The surface this antibody covers on the RNA-binding protein KhpA spans strands, helices and loops, mixing hydrophobic side chains with arginines, lysines and glutamates. Every structure and binding effect described here is computed, and none is measured.

Target sequence: MEDLLKYILEQIASSPEKIKVERSDEEAATVFTINAKDEDKGKIIGKGGKNIKAIRDIVSIIARKENKRVFLKVE

Starting antibody Fv: VH: EVKLVESEGGLVQPGSSMKFSCTASGFTFSKSLMAWVRQVPGKGLEWVANILDKSYDTDYLDSLKSRFIISRDNAKNILYLQMSSLKSEDTATYYCARDSLAGLFDYWGQGTTLTVSS VL: DIVMTQSQKFMSTSVGDRVSVTCKASQNINLFLAWYQQKPGQSPKALIYSASKRNSGVPDRFTGSGSGTDFTLTINNVQSEDLAYFCQQSAGPPLTFGGGTKLEIK

Here is the predicted structure of the unmutated complex.
């Protein structure tokens, strides 16, 4: 999950070397905290959150095999 | 004390729009995963939508995502549900709920009833 | 979507009895199951998470068990109130609930 997420984010970002992904495993969910340059945050989120929802949906396919919900935070 | 209070419900005609609000207190609302869950009278519960602490990370029941919009105002501690193109099947009691990330809705509002009928 | 089935919609019982409410998932959900209690005219109240862990303040007369696809809420010393019980899976979106089991108490 984490490697797939980071790969996708790096393809979107203008400064892929600044992409950091932190994983937190909650009781019944996995939360990924994404750090990026401010200019890349808009690209990652997309208009109306369209991009980040699509990214979450892709990552969630892997999480369903692990029976876990996925949440993405951009900080 | 955790408290969630939904706005007043109503009776509307099919095709109408309606917006519910939920005022939160007693916890750090801006850092909490929030959800709407609805219940048709005499039936089970149905998850409608959730929203993470940021307003852009939303998720919906697939059948509703073209008509329903979940949003939040973290400065006012208010959760919203905007509903459009309402159908008779949307008749239900709507609950504001906090999602604990332990797979549990640990706090619920008292619920607000929407009736969609001709 | 993961379908949650509570095959017993109504169960007759008496105050003081032990009763078991069952819930079956259409696929493996490991331990990601919650139970709720609902009184008439009230919102649901959280009872159990992770199949067997009691939520804060829930009496130990409520016991959750099971894993995978078959889950049970055991209620000891049934009280004299009209109550409904719902299961809910959290293994994957959409989150889904069972249809509920209402205890009919004399």
């Amino acid at each position: 999950m984490e490697d797939l997420l980071k790969y996708i984010l790096e393809q979107i970002a203008s400064s892929p070397e600044k992409i950091k992904v932190e994983r937190s495993d909650e009781e019944a969910a996995t939360v990924f905290t994404i750090n990026a340059k401010d200019e890349d945050k808009g690209k990652i989120i997309g208009k109306g959150g369209k991009n980040i929802k699509a990214i979450r949906d892709i990552v969630s396919i892997i999480a369903r095999k692990e029976n876990k919900r996925v949440f993405l935070k951009v900080e | 004390e955790v408290k969630l209070v939904e706005s007043e419900g109503g009776l509307v005609q099919p095709g109408s729009s309606m917006k519910f609000s939920c005022t939160a207190s007693g916890f750090t609302f801006s850092k909490s995963l929030m959800a709407w869950v609805r219940q048709v009278p005499g039936k089970g519960l149905e998850w409608v939508a959730n929203i993470l602490d940021k307003s852009y990370d939303t998720d919906y029941l697939d059948s509703l995502k073209s008509r329903f919009i979940i949003s939040r105002d973290n400065a006012k501690n208010i959760l919203y549900l905007q509903m459009s193109s309402l159908k008779s099947e949307d008749t239900a009691t709507y609950y504001c709920a906090r999602d604990s990330l332990a797979g549990l809705f640990d706090y619920w509002g008292q619920g607000t009833t929407l009736t969609v009928s001709s | 979507d993961i379908v949650m089935t509570q095959s017993q919609k109504f169960m007759s019982t008496s105050v003081g009895d032990r009763v078991s409410v069952t819930c079956k998932a259409s696929q493996n959900i490991n331990l990601f199951l919650a139970w709720y209690q609902q009184k008439p005219g009230q919102s649901p109240k959280a009872l159990i998470y992770s199949a067997s862990k009691r939520n804060s303040g829930v009496p130990d007369r409520f016991t959750g068990s099971g894993s995978g696809t078959d889950f049970t809420l055991t209620i000891n010393n049934v009280q004299s109130e009209d109550l409904a019980y719902f299961c809910q899976q959290s293994a994957g979106p959409p989150l889904t609930f069972g249809g509920g089991t209402k205890l009919e108490i004399k």

H: and L: mark the binder's heavy and light chains, and residues without a prefix belong to the target. Numbering runs sequentially along each chain. Each step mutates the parent, the best design so far.

## Step 1: H:Leu101 and L:Tyr49

Q: H:Leu101 rests against Glu26 and Phe71 and shares a backbone hydrogen bond with Ala28, while L:Tyr49 lies against Glu27. Claim: H:Leu101→Thr with L:Tyr49→Gly makes a better binder. Agree or disagree?

A: Disagree; it is predicted to bind worse. Threonine keeps Phe71 and makes a backbone hydrogen bond to Arg69, but loses Glu26 and Ala28. Glycine gives up Glu27. Reduced packing at either site could be responsible.

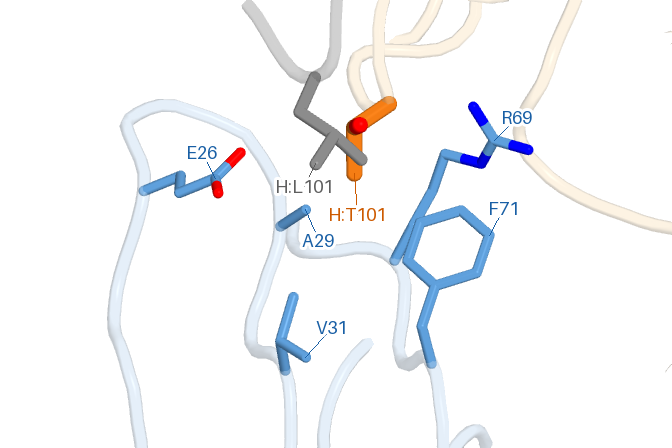
H:Leu101→Thr near Glu26, Arg69 and Phe71, with the old side chain gray, the new one orange and target residues blue. Here and below, any dashes link polar atoms that lie close in one sampled model; the text counts only contacts that most of the models share.

## Step 2: H:Leu52 and H:Tyr56

Q: H:Leu52 contacts Phe71 and Lys73, and H:Tyr56 covers the helical residues Ile45 and Ile52. Is binding impaired by H:Leu52→Ile with H:Tyr56→Arg?

A: No, predicted binding is preserved, and the parent stays. Isoleucine retains only Phe71 and arginine only Ile45. Arginine's long hydrocarbon stem may partly substitute for the ring.

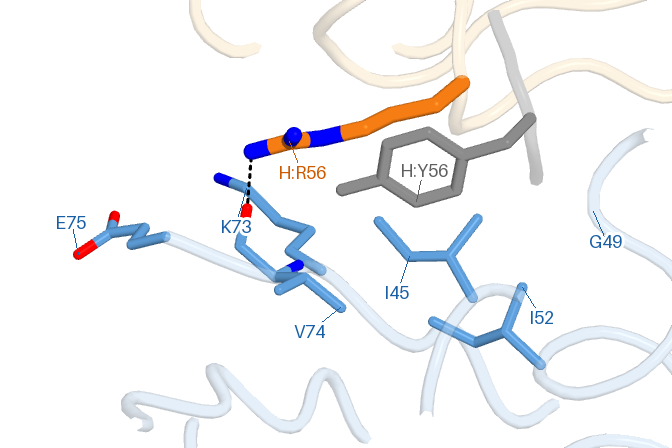
H:Tyr56→Arg beside Ile45 and Ile52.

## Step 3: L:Leu31 and L:Gly92

Q: L:Leu31 has no lasting target contact, and L:Gly92 only grazes Arg69. Does L:Leu31→Lys with L:Gly92→Glu strengthen the binder's hold?

A: Yes, it strengthens predicted binding, and both mutations carry forward. Glutamate forms a salt bridge with Arg64, while lysine brushes Asn67. The charge pairing may help, but the gain cannot be assigned to either mutation alone.

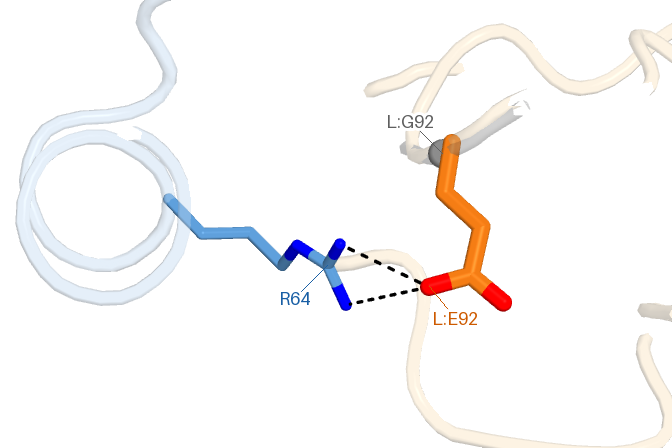
L:Gly92→Glu beside Arg64, with the old binder overlaid on the new pose.

## Step 4: H:Ala102 and L:Ala91

Q: H:Ala102 lightly touches Ala28 and Arg69, as L:Ala91 does Arg64. Claim: H:Ala102→Asp with L:Ala91→Tyr beats the parent. Agree or disagree?

A: Disagree; modelled binding is worse. Tyrosine leans on Arg64 and makes a backbone hydrogen bond to it, while aspartate bonds to Ala28's backbone. However, aspartate also sits near the negative Glu27, and repulsion may outweigh these additions.

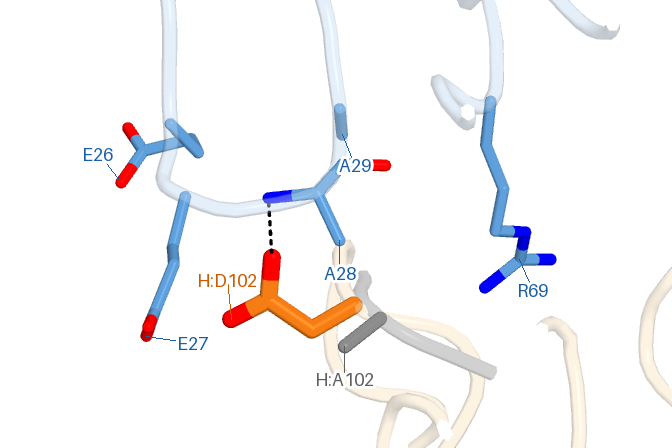
H:Ala102→Asp near Glu27, Ala28 and Arg69.

## Step 5: L:Ser50

Q: L:Ser50, in CDR-L2, just reaches Ala28. Is binding impaired by L:Ser50→Asp?

A: Yes, severely, according to the prediction. Aspartate presses against Glu27, and L:Tyr49 loses its packing there. Forcing two negative groups together is the likely cost.

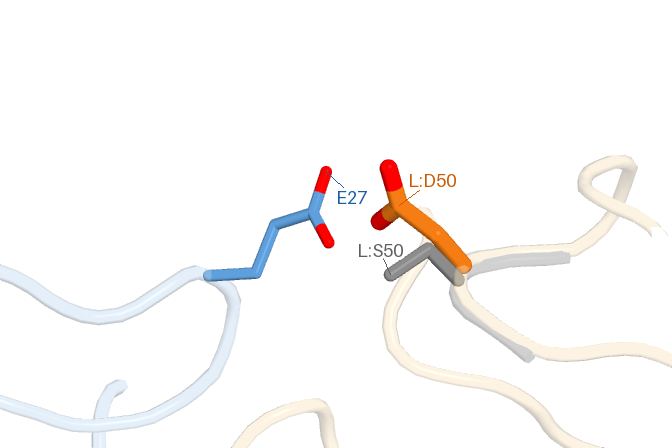
L:Ser50→Asp beside Glu27, with the old binder overlaid on the new pose.

## Step 6: H:Leu33 and H:Tyr56

Q: H:Leu33 rests on Phe71, while H:Tyr56 covers Ile45 and Ile52 and hydrogen-bonds to Val74's backbone. Does H:Leu33→Gln with H:Tyr56→Met tighten the grip?

A: No, computed binding gets much weaker. Glutamine merely skims Lys73, methionine finds no stable partner, and H:Leu52 loses Lys73. Uncovering two hydrophobic patches probably accounts for the drop.

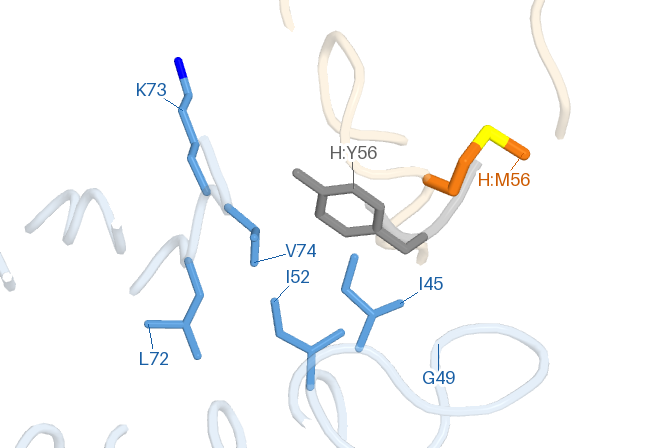
H:Tyr56→Met near Ile45, Ile52 and Val74.

## Step 7: H:Tyr56 and H:Asp59

Q: H:Tyr56 engages Ile45, Ile52 and Val74, and H:Asp59 forms a salt bridge with Arg56. Claim: H:Tyr56→Asp with H:Asp59→Phe improves the binder. Agree or disagree?

A: Disagree; it is expected to bind far worse. Its placement is too uncertain to read contacts from. Plausibly, aspartate suits the isoleucines poorly, and phenylalanine cannot replace a salt bridge.

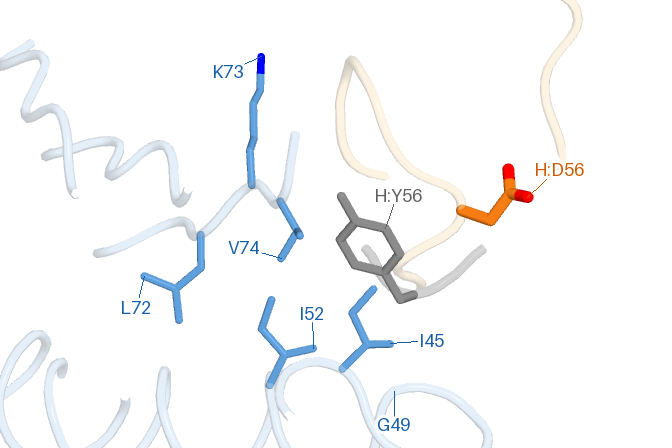
H:Tyr56→Asp near Ile45 and Ile52, with the variant overlaid on the parent's pose.

## Step 8: H:Gly103

Q: H:Gly103, in CDR-H3, makes glancing contact with Arg69. Is binding impaired by H:Gly103→Asp?

A: Yes, predicted binding is badly impaired, and no reliable arrangement emerges. Despite the positive charge nearby, the loop may lack room for a side chain or need a backbone shape that favors glycine.

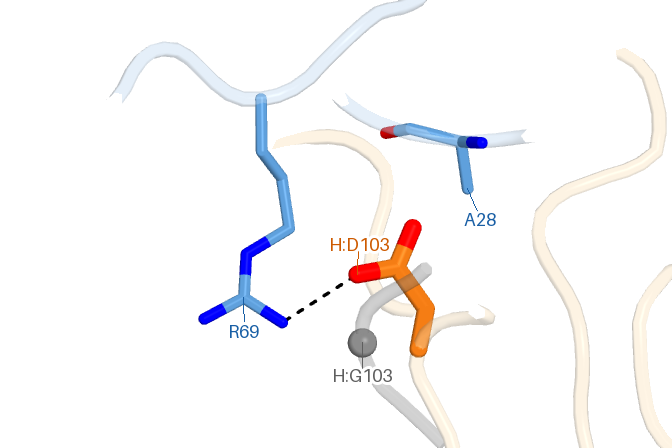
H:Gly103→Asp near Ala28 and Arg69.

## Step 9: H:Asp99 and L:Ser90

Q: H:Asp99 forms a salt bridge with Arg69, which L:Ser90 only brushes. Does H:Asp99→Asn with L:Ser90→Tyr strengthen the hold on the target?

A: No, modelled binding becomes far weaker. Tyrosine reaches Ala28, but asparagine hardly meets Arg69, and packing is lost elsewhere at Glu27, Lys68 and Lys73. Both the missing charge and the added bulk may contribute.

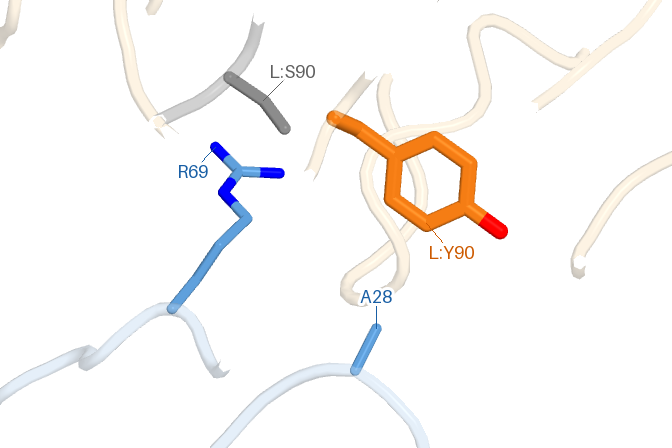
L:Ser90→Tyr near Ala28 and Arg69.

## Step 10: H:Asp99

Q: The parent still pairs H:Asp99 with Arg69. Claim: H:Asp99→Asn alone gives a better binder. Agree or disagree?

A: Disagree; it is predicted to bind worse. The salt bridge disappears and H:Leu52 loses Lys73, although H:Ser100 gains a backbone hydrogen bond to Arg69. Asparagine is close to aspartate in size, so charge appears to matter. The steeper fall in step 9 suggests that tyrosine adds its own penalty there.

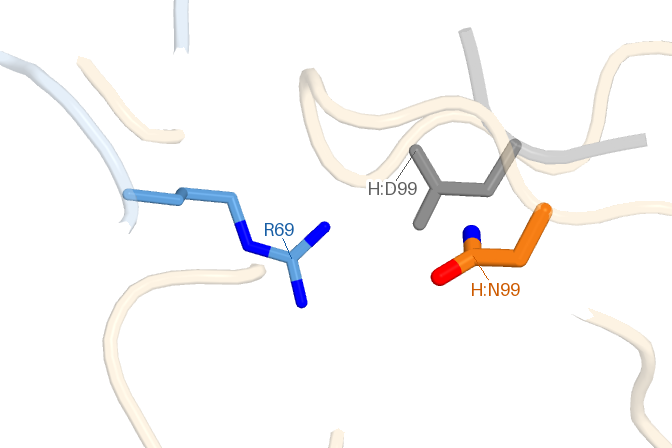
H:Asp99→Asn beside Arg69.

## Step 11: H:Thr58 and L:Glu92

Q: H:Thr58 makes a backbone hydrogen bond to Lys53, and L:Glu92 pairs with Arg64. Is binding impaired by H:Thr58→Ile with L:Glu92→Gly?

A: No, computed binding is about the same, and the parent is retained. Isoleucine keeps the backbone bond. Glycine loses the salt bridge, while L:Lys31 settles against Asn67. That bridge may be dispensable, or the other changes may compensate.

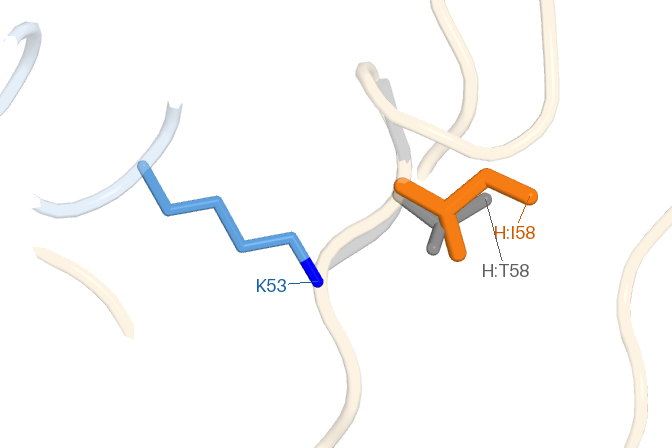
H:Thr58→Ile beside Lys53.

## Step 12: L:Asn30 and L:Ala91

Q: L:Asn30 skims Arg64 and Asn67, and L:Ala91 grazes Arg64. Does L:Asn30→Tyr with L:Ala91→Asp strengthen the binder's hold?

A: Yes, predicted binding strengthens, and this becomes the parent. Both new residues lie against Arg64, and aspartate adds a salt bridge and a backbone hydrogen bond to it. A ring and a negative charge likely suit arginine's flat, positive end, though their contributions are not separated.

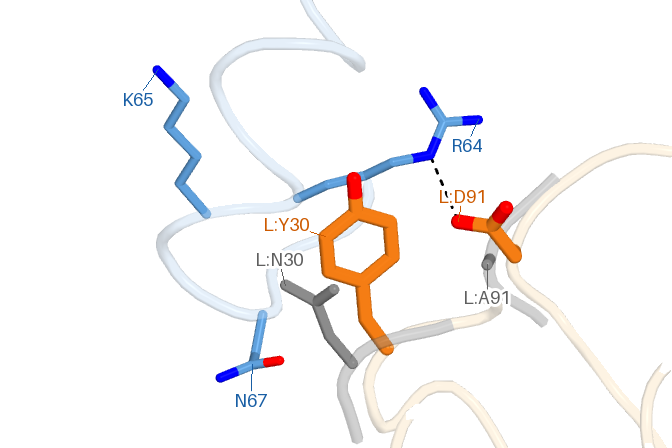
L:Asn30→Tyr and L:Ala91→Asp near Arg64, Lys65 and Asn67.

## Step 13: H:Asp57

Q: H:Asp57, in CDR-H2, has no persistent target contact in this parent. Claim: the H:Asp57→Asn variant is a better binder. Agree or disagree?

A: Agree, it is modelled to bind better, and the mutation is kept. Asparagine hydrogen-bonds to the backbone of Leu72, in a strand. Its amide can donate a hydrogen bond where a carboxylate cannot, which probably explains the gain.

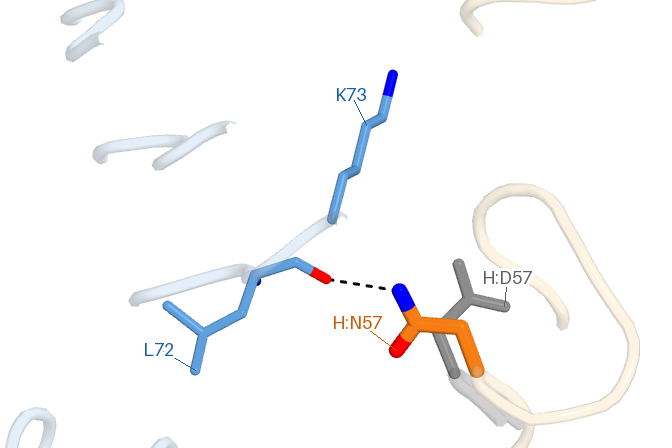
H:Asp57→Asn beside Leu72 and Lys73.

## Step 14: H:Leu33 and H:Leu101

Q: Both leucines contact Phe71, and H:Leu101 also touches Glu26 and makes a backbone hydrogen bond to Arg69. Is binding impaired by H:Leu33→Ile with H:Leu101→Ile?

A: Yes, predicted binding falls sharply. The isoleucines keep those contacts, and H:Ile101 adds Ala29. However, CDR-H2 loses its links to Ile52, Lys53 and Leu72 as H:Tyr56 gains others at Val74 and Glu75, and H:Asp53 nears the like-charged Glu75. Branching closer to the backbone may shift the fit.

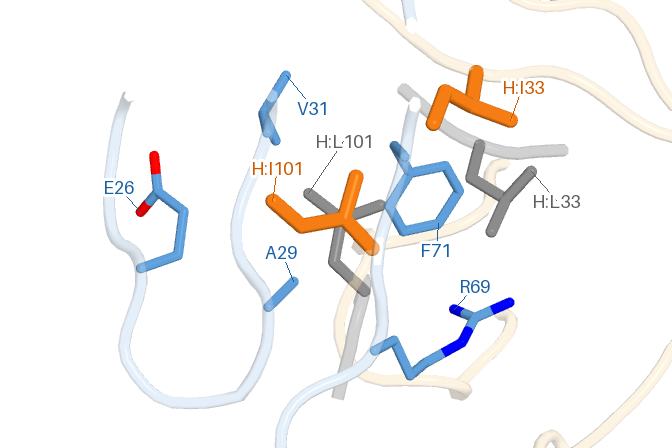
H:Leu101→Ile and H:Leu33→Ile near Glu26, Ala29 and Phe71.

## Step 15: H:Leu101 and L:Ser90

Q: H:Leu101 engages Glu26, Arg69 and Phe71, and L:Ser90 now rests against Arg69. Does H:Leu101→Ser with L:Ser90→Thr tighten the grip?

A: No, expected binding gets much weaker. Serine hydrogen-bonds to Glu26 but leaves Phe71, threonine scarcely reaches Arg69, and packing is lost at Glu27, Asn67 and Lys73. A small polar group seems a poor replacement for leucine, although threonine may share the blame.

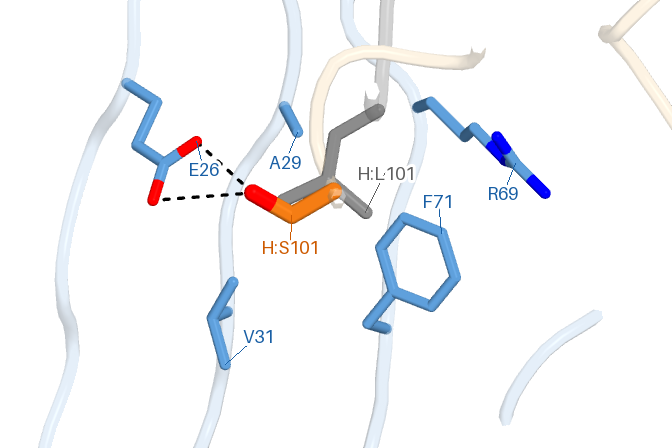
H:Leu101→Ser near Glu26, Arg69 and Phe71.

## Step 16: H:Gly103 and L:Asp91

Q: H:Gly103 brushes Arg69, while L:Asp91 holds Arg64 through packing, a salt bridge and a backbone hydrogen bond. Claim: H:Gly103→Gln with L:Asp91→Asn outperforms the parent. Agree or disagree?

A: Disagree; computed binding is far worse, and the complex has no dependable geometry. Crowding in CDR-H3 and the loss of a charge facing Arg64 are both plausible causes.

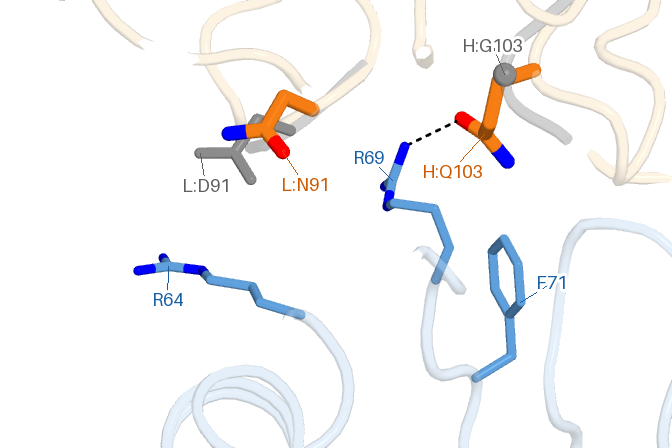
L:Asp91→Asn and H:Gly103→Gln near Arg64, Arg69 and Phe71.

## Step 17: H:Tyr56 and H:Gly103

Q: H:Tyr56 contacts Ile45, Ile52 and Val74's backbone, and H:Gly103 just reaches Arg69. Is binding impaired by H:Tyr56→Trp with H:Gly103→Asp?

A: Yes, the predicted loss is large, and the binder cannot be placed with confidence. H:Gly103→Asp is damaging alone in step 8, so this says little about tryptophan.

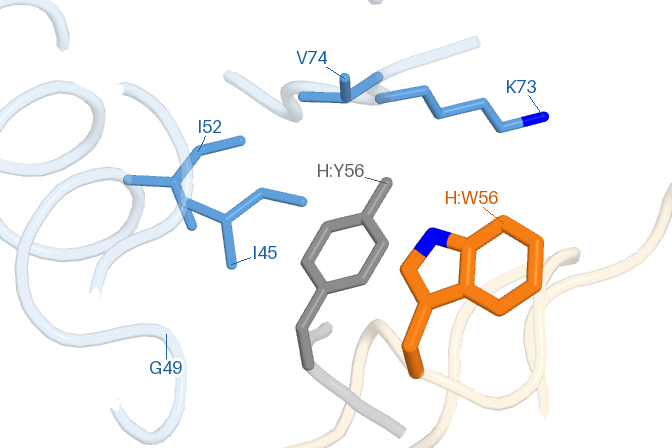
H:Tyr56→Trp near Ile45, Ile52 and Val74, with the variant overlaid on the parent's pose.

## Step 18: H:Leu33 and L:Asp91

Q: H:Leu33 sits against Phe71, and L:Asp91 grips Arg64. Does H:Leu33→Ile with L:Asp91→Glu strengthen the hold on the target?

A: No, modelled binding is far weaker. Isoleucine keeps Phe71, and glutamate keeps the packing and salt bridge at Arg64, losing only the backbone hydrogen bond. These contacts do not explain so large a drop. H:Leu33→Ile also appears in step 14, making it a suspect, but it is never tested alone.

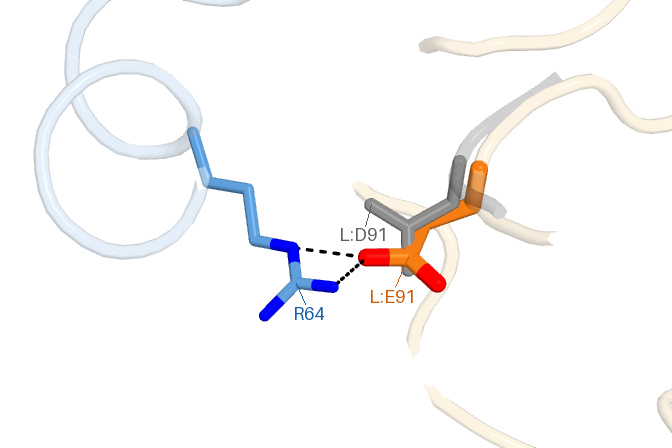
L:Asp91→Glu beside Arg64.

## The resulting design

The best design comes from step 13 and is predicted to bind far better than the start, with a confidently modelled interface. It carries H:Asp57→Asn, L:Asn30→Tyr, L:Leu31→Lys, L:Ala91→Asp and L:Gly92→Glu.

Final sequence: VH: EVKLVESEGGLVQPGSSMKFSCTASGFTFSKSLMAWVRQVPGKGLEWVANILDKSYNTDYLDSLKSRFIISRDNAKNILYLQMSSLKSEDTATYYCARDSLAGLFDYWGQGTTLTVSS VL: DIVMTQSQKFMSTSVGDRVSVTCKASQNIYKFLAWYQQKPGQSPKALIYSASKRNSGVPDRFTGSGSGTDFTLTINNVQSEDLAYFCQQSDEPPLTFGGGTKLEIK

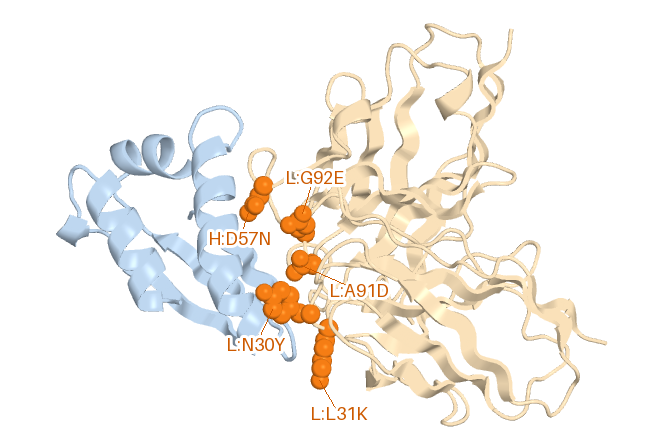
The final complex, with the target pale blue, the binder pale orange and side chains that differ from the start as orange spheres.

## What this target wants

The predictions favor acidic partners for the target's arginines: H:Asp99 at Arg69, and L:Asp91 together with the aromatic L:Tyr30 at Arg64. The best design also keeps H:Asp59 at Arg56, while the L:Glu92 bridge appears less essential.

They also favor hydrophobic cover, with H:Leu33 and H:Leu101 on Phe71 and H:Tyr56 across Ile45 and Ile52. Beside Leu72's backbone, the neutral amide of H:Asn57 is preferred to an acid.

The changes to avoid, on these predictions, are placing negative charge near Glu27, neutralizing H:Asp99 and replacing H:Gly103. Even conservative swaps at H:Leu33 or H:Leu101 deserve caution, since every paired mutation involving them lowers predicted binding.